# Binder edits against a Halobacillus STAS/SEC14 domain-containing protein

Target: MFTFLSSRDASTIVIDIREKLTGHDARMLDDYIQGYFDDDQNFKVLAFVPELNGSTLEGFWEGTKVNLKRWRQFSKFAVVTERALIELGTQAADYLPGLKAQDYKPNQLEEAWNWLIED

Starting minibinder: SDEEEFEEFKREAREMKREIMRLIREGGDPREAVALLSRFNGGEFFLAIFMFFTEEELRELVEFLKKLRQ

The predicted pose of the binder on its target:
């Protein structure tokens, strides 16, 4: 389950992921994106991901299928976490074409925002 | 079916991981690792990483990819 948080920037979605992700969560995210952005409009994401506990692989798979086209719209992806697996996954993602991804510690939130508002 | 698609995804992700680890062990071209990873969309990429890479293997991958920026 995740929660939408207040954003400092109109082009940035802020989400807080505290529990396992589900297909319902992915549909909620897709509906949120559709409400604020056109299908050809890029946006940025700031995600707080303290853990990935309890995620079900089938639920995560279902969510990936629902959001398939939206991944092309992410221009910047900032992840706030203390978990090494999540940090390393974010660092690897930064090498994928068309995506900029950066990980931050919880005490680096201002650095994350400074990076997100850069064009 | 969705079950068949998930099993196919898992087979492809496992093959991708195996190929990447071979590239790293043999000192291959990091650009080939990017090509293998790029077969997956963003969500599939993270699922494949979290399902099939250990933390240490992922650390090795990140170090290997850093060669692209040296």
């Amino acid at each position: 389950m995740f929660t939408f948080l207040s954003s400092r920037d109109a082009s940035t979605i802020v989400i807080d992921i505290r529990e396992k992700l589900t297909g319902h969560d992915a549909r909620m995210l897709d509906d949120y994106i559709q409400g604020y952005f056109d299908d050809d409009q890029n946006f940025k994401v700031l995600a707080f991901v303290p853990e990935l506990n309890g995620s079900t692989l089938e639920g995560f798979w279902e969510g990936t299928k629902v959001n398939l086209k939206r991944w092309r719209q992410f221009s910047k992806f900032a992840v706030v976490t203390e978990r090494a697996l999540i940090e390393l996954g974010t660092q690897a993602a930064d090498y994928l074409p068309g995506l900029k991804a950066q990980d931050y510690k919880p005490n680096q939130l201002e650095e994350a925002w400074n990076w997100l508002i850069e064009d | 079916s969705d079950e068949e698609e998930f099993e196919e995804f898992k087979r492809e992700a496992r093959e991708m991981k195996r190929e990447i680890m071979r590239l790293i062990r043999e000192g291959g071209d990091p650009r080939e690792a990017v090509a293998l990873l790029s077969r997956f969309n963003g969500g599939e990429f993270f699922l494949a990483i979290f399902m099939f890479f250990t933390e240490e293997e992922l650390r090795e991958l990140v170090e290997f990819l850093k060669k692209l920026r040296q």

All structures and binding outcomes here are computed predictions, not measurements.

## Around the target's tryptophans and Leu88

How do Phe9 to Trp and Leu47 to Tyr affect the starting binder's recognition of the target?

Prediction: Recognition suffers. In binder helix 1, position 9 trades target Trp61 for Leu68. In helix 3, Tyr47 hydrogen-bonds to target Trp61 and Thr64 but abandons Leu57 and Phe60. Binder Glu5 also loses its salt bridge to target Lys65. The new bonds may not repay these losses.

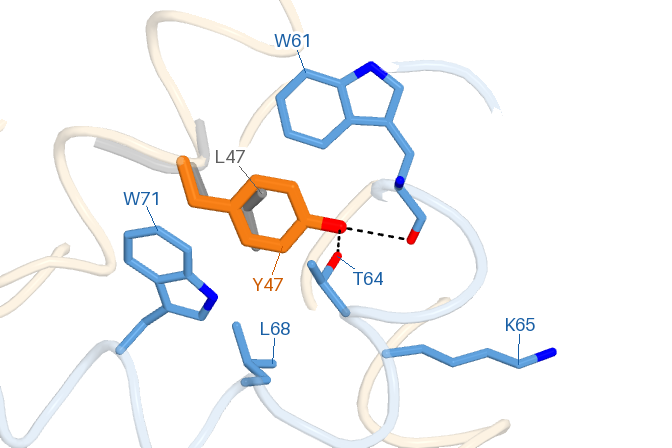
Leu47 to Tyr near target Trp61 and Thr64, with the old binder overlaid on the new pose (old side chain gray, new orange, target blue). The close-ups each come from a single predicted structure, whose polar contacts are dashed; some don't hold up in repeat predictions, and the text doesn't count them.

True or false: Glu55 to Met with Arg69 to Met would boost predicted affinity.

Prediction: False; it falls sharply, and no reliable pose emerges. In the baseline, these helix 4 residues meet target Ala84 and Asp94, respectively. Methionine cannot reproduce Arg69's salt bridge, a plausible cost, though either edit could be responsible.

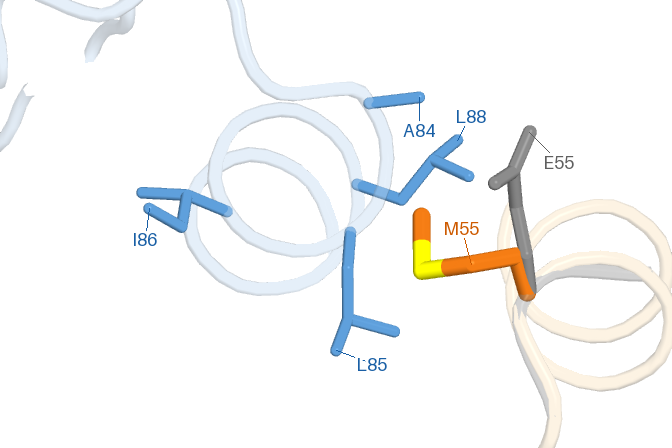
Glu55 to Met, overlaid on the earlier pose near target Ala84 and Leu88.

Would Arg59 to Lys with Lys66 to Leu disrupt binding?

Prediction: No, binding looks undisturbed, and the baseline stays. On helix 4, lysine rests against target Leu88 as arginine does, probably through its similar hydrocarbon stem. Position 66 only grazes target Tyr95 either way.

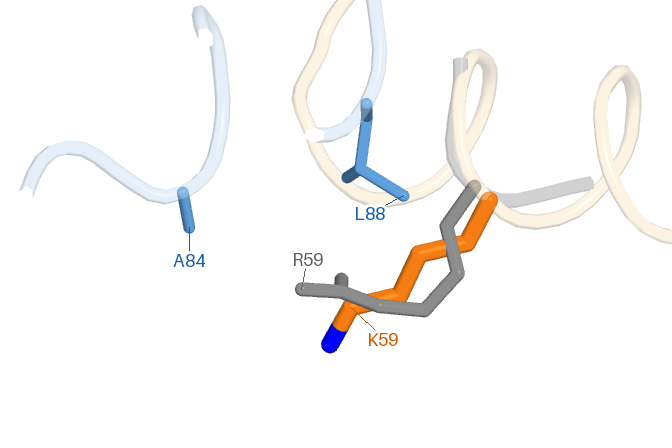
Arg59 to Lys beside target Ala84 and Leu88.

Predict the consequence of Gly42 to Leu with Lys66 to Tyr for target engagement.

Prediction: Probably stronger engagement, and this variant becomes the baseline. Gly42, in helix 3, scarcely reaches target Trp71, whereas leucine nestles against Trp71, Phe74 and Leu99. Tyr66 still only brushes target Tyr95. Filling a hydrophobic patch is the likelier explanation, although the edits are not separated.

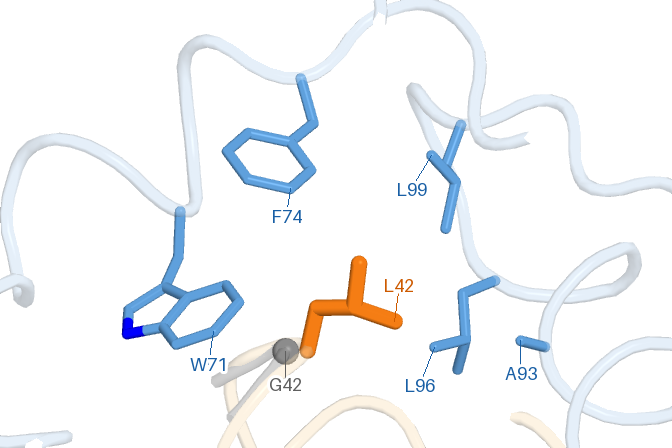
Gly42 to Leu among target Trp71, Phe74 and Leu99.

## Binder helix 1 and the start of helix 3

What do Asp2 to Glu and Glu60 to Met do to recognition?

Prediction: Recognition looks essentially the same, so neither is kept. Glu2 preserves helix 1's salt bridge to target Lys65, while position 60, in helix 4, makes no lasting contact before or after.

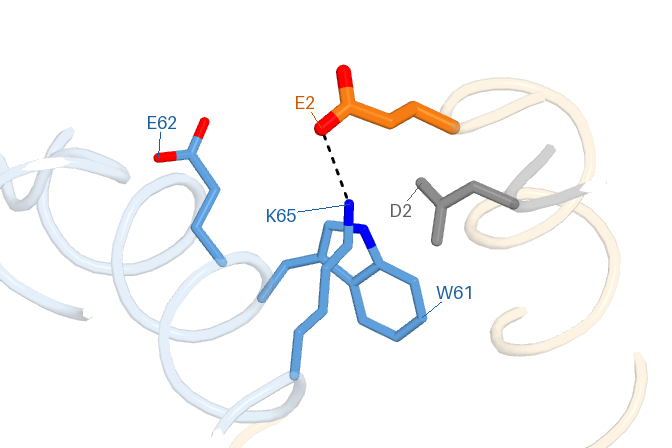
Asp2 to Glu near target Glu62 and Lys65.

True or false: Lys10 to Arg with Phe45 to Tyr would raise predicted affinity.

Prediction: False; it stays level, and the baseline stands. Position 10, in helix 1, has no steady partner. Tyr45, in helix 3, hydrogen-bonds to the backbone of target Gly89 and Ala93 but gives up packing against Ala92 and Leu96, perhaps an even trade.

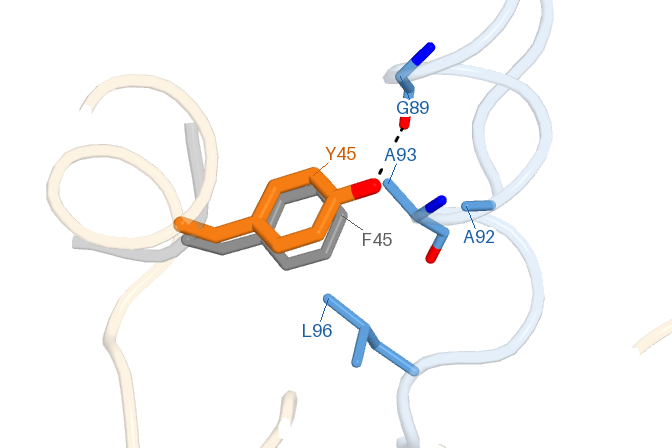
Phe45 to Tyr beside target Gly89, Ala92, Ala93 and Leu96.

Would Phe6 to Trp with Leu42 to Phe impair binding?

Prediction: No, binding looks unchanged, and neither edit is retained. Trp6 keeps target Trp61 and adds Glu58; Phe42 keeps leucine's partners and adds target Phe77. Both sites seem to accept larger hydrophobic groups without evident benefit.

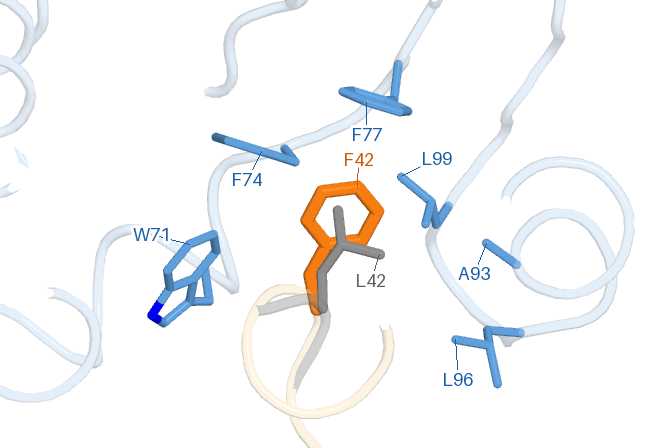
Leu42 to Phe among target Trp71, Phe74, Phe77 and Leu99.

What follows for engagement from Asp2 to Ile with Glu5 to Ile?

Prediction: Probably weaker engagement. Both acids form salt bridges with target Lys65. Ile2 merely leans on that lysine, and Ile5 hardly reaches target Trp61. This edge appears to prefer charge pairing to added hydrophobicity.

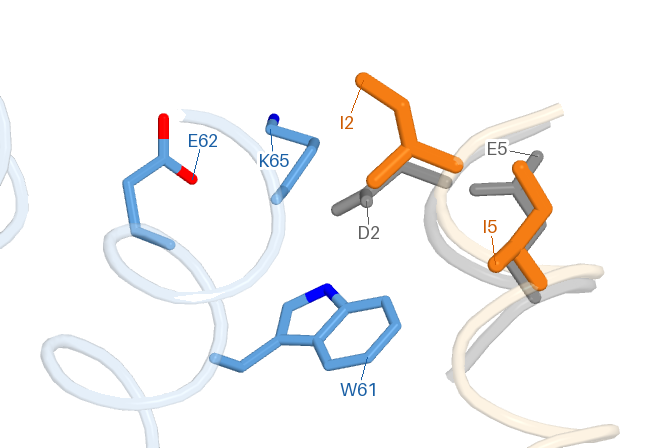
Asp2 to Ile and Glu5 to Ile near target Trp61, Glu62 and Lys65.

## The binder's loops and central helices

How does recognition respond to Lys10 to Arg with Thr54 to Asn?

Prediction: Recognition improves, and both edits enter the baseline. Arg10 still lacks a steady partner, and position 54, in the loop before helix 4, only skims target Leu85 before and after, so local contacts do not explain the gain. The pose shifts, however. Binder Val34 and Leu37 in helix 2 now meet target Leu96, Phe9 moves from target Trp61 to Leu68, and Leu42 leaves target Trp71.

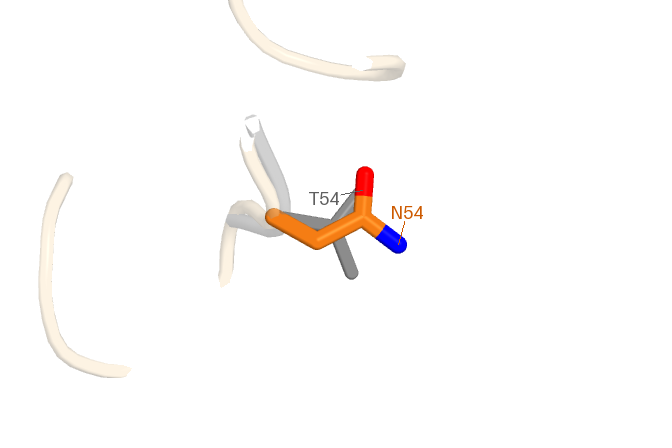
Thr54 to Asn, with the old binder overlaid on the new pose and no target residue close enough to draw.

True or false: Asp2 to Glu with Asn41 to Ser would increase predicted affinity.

Prediction: False; it goes down. Asp2 barely reaches target Asn67, while Glu2 pairs with target Lys65 but also approaches the like-charged Glu62. Ser41, in the loop before helix 3, presses on target Trp71, which asparagine only grazes. The pose shifts, taking binder Val34 and Leu37 off target Leu96, which may outweigh the new salt bridge.

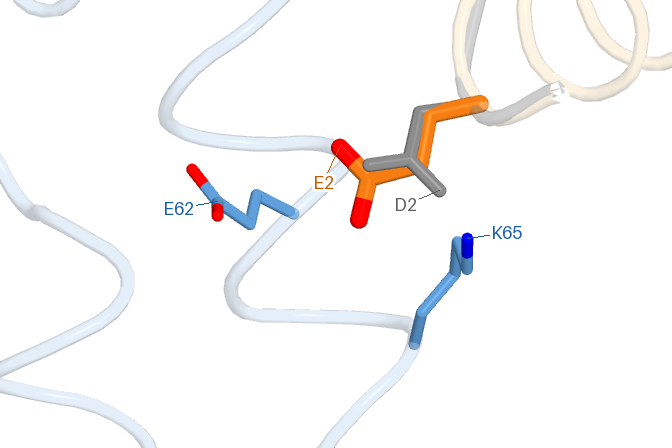
Asp2 to Glu near target Glu62 and Lys65, with the old binder overlaid on the new pose.

Would Gly43 to Asp with Leu47 to Asn disrupt binding?

Prediction: Yes, binding weakens. In helix 3, Gly43 lies just within reach of target Trp71 and Phe74; Asp43 instead brushes Gly63 and Thr64. Position 47 exchanges target Trp61 for Phe60, and helix 2 slips off target Leu96. Polar groups probably suit this aromatic surface poorly.

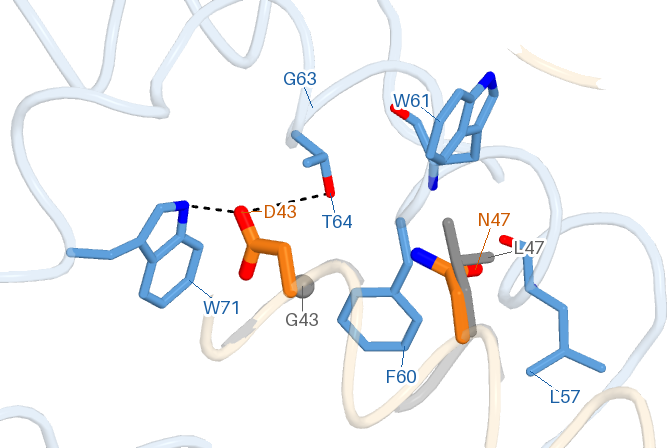
Gly43 to Asp and Leu47 to Asn near target Phe60, Trp61 and Thr64, with the old binder overlaid on the new pose.

Predict the effect of Phe46 to Tyr with Leu47 to Met on engagement.

Prediction: Probably weaker engagement. Tyr46 hydrogen-bonds to target Thr90 and gains Phe60, but loses Ala93 and Ala101. Met47 adds target Leu57 and Phe60 to Trp61. Helix 2 again leaves target Leu96, suggesting that local gains in helix 3 come at the expense of the overall fit.

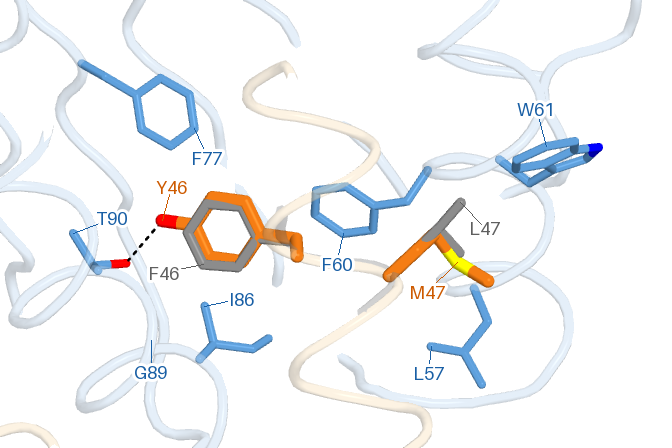
Phe46 to Tyr and Leu47 to Met near target Phe60, Trp61, Phe77 and Thr90, with the old binder overlaid on the new pose.

What happens to recognition with Leu37 to Gln and Phe50 to Met?

Prediction: Recognition suffers. Gln37 swaps packing against target Leu96 for a hydrogen bond to the backbone of Ala92. Met50, in helix 3, keeps target Leu57 but turns from Leu85 and Ile86 toward Leu52 and Phe60. The pose shifts, and either lost hydrophobic contact could matter.

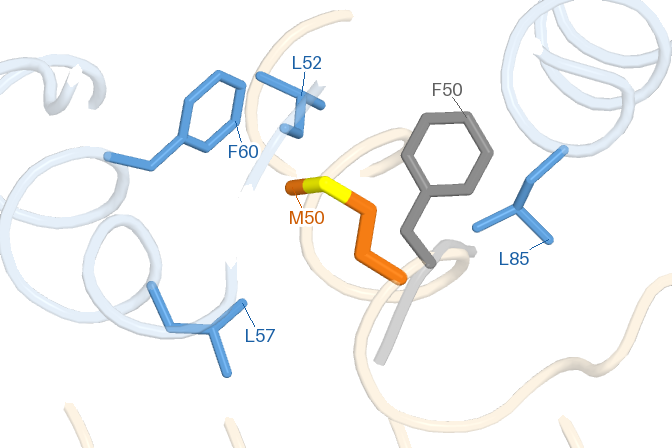
Phe50 to Met near target Leu52, Leu57, Phe60 and Leu85, with the old binder overlaid on the new pose.

## Around target Leu85, Tyr95 and Leu96

True or false: Phe9 to Leu with Glu55 to Arg would strengthen predicted affinity.

Prediction: False; it drops steeply, leaving no dependable pose. In the baseline, Phe9 rests on target Leu68, and Glu55 lightly touches Ala84, Leu85 and Leu88. Shrinking the first or reversing the second's charge could be costly, but the contacts cannot say which.

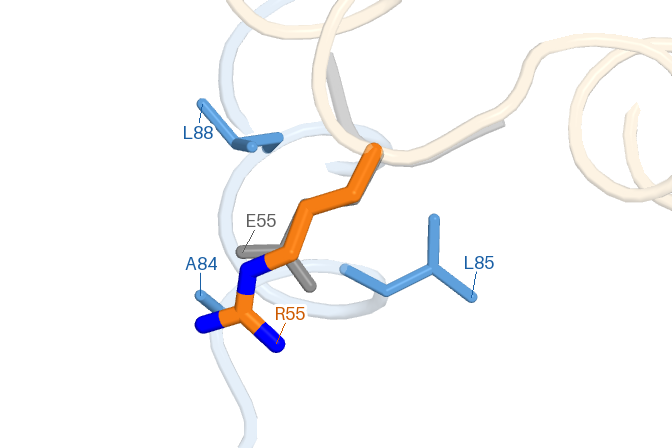
Glu55 to Arg, overlaid on the earlier pose near target Ala84, Leu85 and Leu88.

Would Leu37 to Met with Asn41 to Ser interfere with binding?

Prediction: Yes, binding weakens. Met37 keeps target Leu96 and adds Ala92, while Ser41 again settles against target Trp71. Binder Val34 loses target Leu96, and Phe9 returns to target Trp61. Both Ser41 variants shift this way, hinting that Asn41 helps maintain the baseline pose.

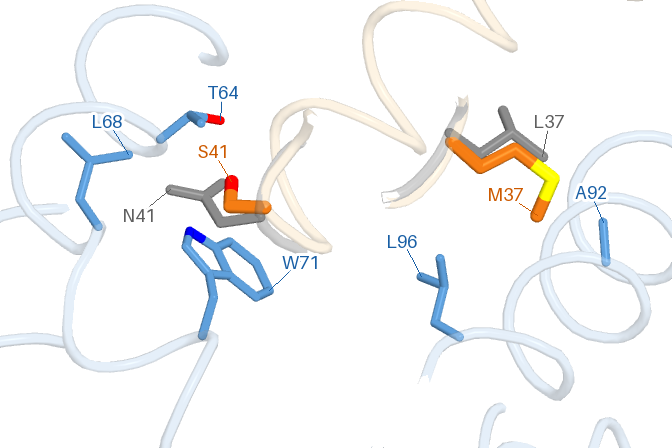
Leu37 to Met and Asn41 to Ser near target Trp71, Ala92 and Leu96, with the old binder overlaid on the new pose.

What would Leu37 to Ile with Leu42 to Val mean for engagement?

Prediction: Probably weaker engagement. Ile37 still meets target Leu96. Val42, however, gives up the target stretch from Phe74 to Phe77, touching Trp71, Leu96 and Leu99 in a shifted pose. Valine may be too short for this site, and both new residues branch near the backbone, which helices tend to disfavor.

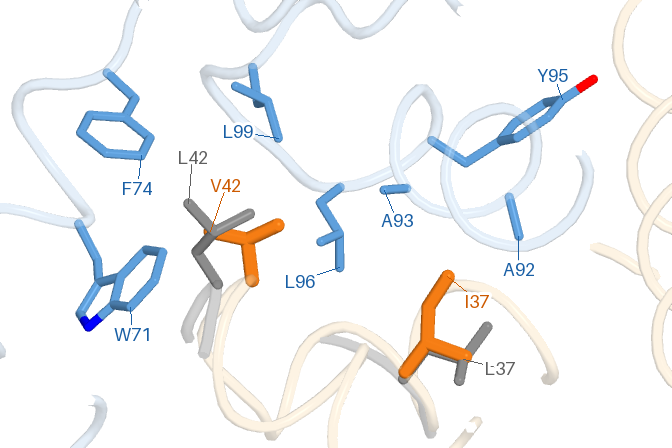
Leu37 to Ile and Leu42 to Val near target Trp71, Phe74, Leu96 and Leu99, with the old binder overlaid on the new pose.

How do Leu65 to Tyr and Arg69 to Met affect recognition?

Prediction: Recognition suffers greatly. In helix 4, Tyr65 keeps target Tyr95 and gains hydrogen bonds to the backbone of Asp94 and Tyr95, but loses Ala92. Met69 has no steady partner, whereas arginine lies against target Tyr95. Both Met69 variants fare far worse, which implicates the loss of arginine without isolating it.

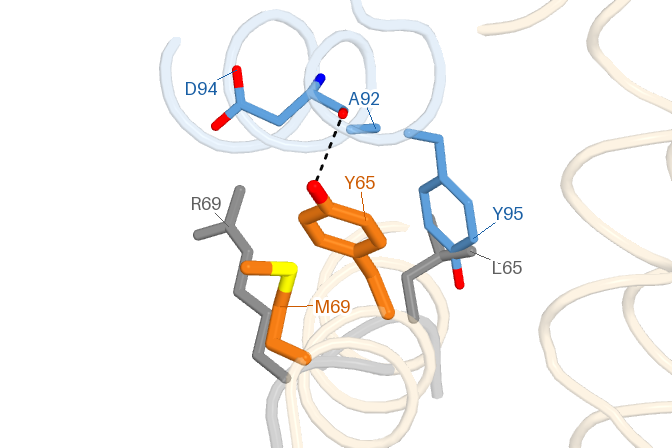
Leu65 to Tyr and Arg69 to Met beside target Ala92, Asp94 and Tyr95.

True or false: Leu42 to Asp with Phe45 to Leu would boost predicted affinity.

Prediction: False; it plunges, and no credible pose remains. In the baseline, Leu42 meets target Phe74, Phe77 and Leu99, while Phe45 covers Ala92, Ala93, Leu96 and Leu99. Burying a charge here while shrinking the neighboring side chain probably undermines the hydrophobic core.

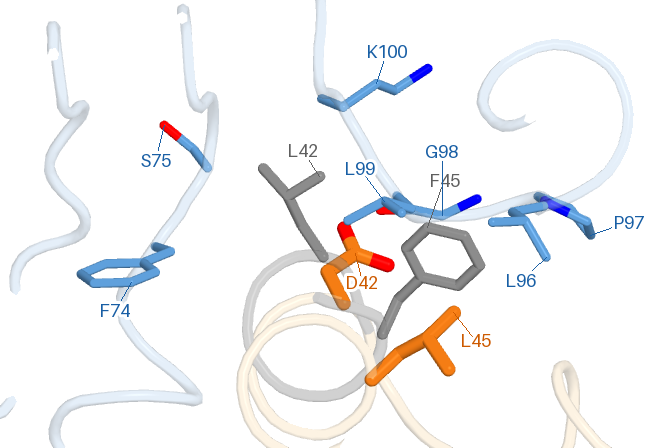
Leu42 to Asp and Phe45 to Leu near target Phe74, Leu96 and Leu99.

## What the target favors

The best design carries Lys10 to Arg, Gly42 to Leu, Thr54 to Asn and Lys66 to Tyr. It is predicted to bind far better than the start, with a confidently modelled interface.

Final binder: SDEEEFEEFRREAREMKREIMRLIREGGDPREAVALLSRFNLGEFFLAIFMFFNEEELRELVEFLYKLRQ

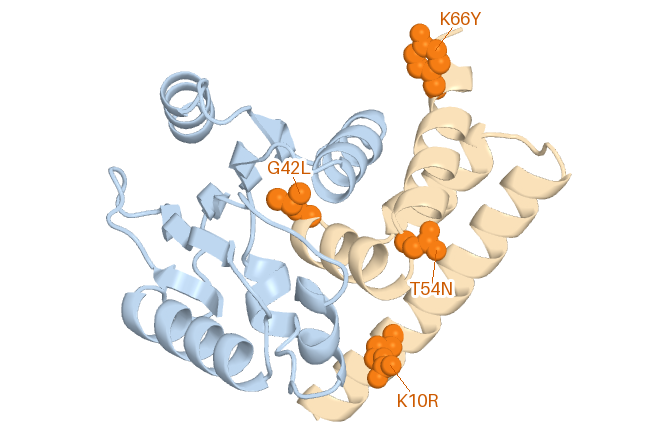
The final complex, with the target pale blue, the binder pale orange and side chains that differ from the start as orange spheres.

The predictions favor a hydrophobic binder helix 3 at the center. Position 42 suits leucine against target Phe74, Phe77 and Leu99, and phenylalanine does about as well in the earlier pose. Aromatic rings suit position 45 against target Ala93 and Leu96, position 46 against Phe77 and Thr90, and position 50 against Leu57, Leu85 and Ile86. Binder Leu47 and Met51 cover target Trp61.

Nonpolar contacts flank this core: binder Phe6 and Phe9 meet target Val66 and Leu68, and binder Val34 and Leu37 meet target Leu96. In helix 4, Leu58, Val62 and Arg59 or lysine suit target Leu88, while Leu65 and Arg69 lie against target Tyr95.

Because edits come in pairs, individual preferences remain inferences. The predictions favor keeping binder Asn41, Glu55, Arg69 and the acids of helix 1. They disfavor charged or short side chains at position 42, polar ones at 43 and 47, and new hydrogen bonds that come with helix 2 slipping off target Leu96.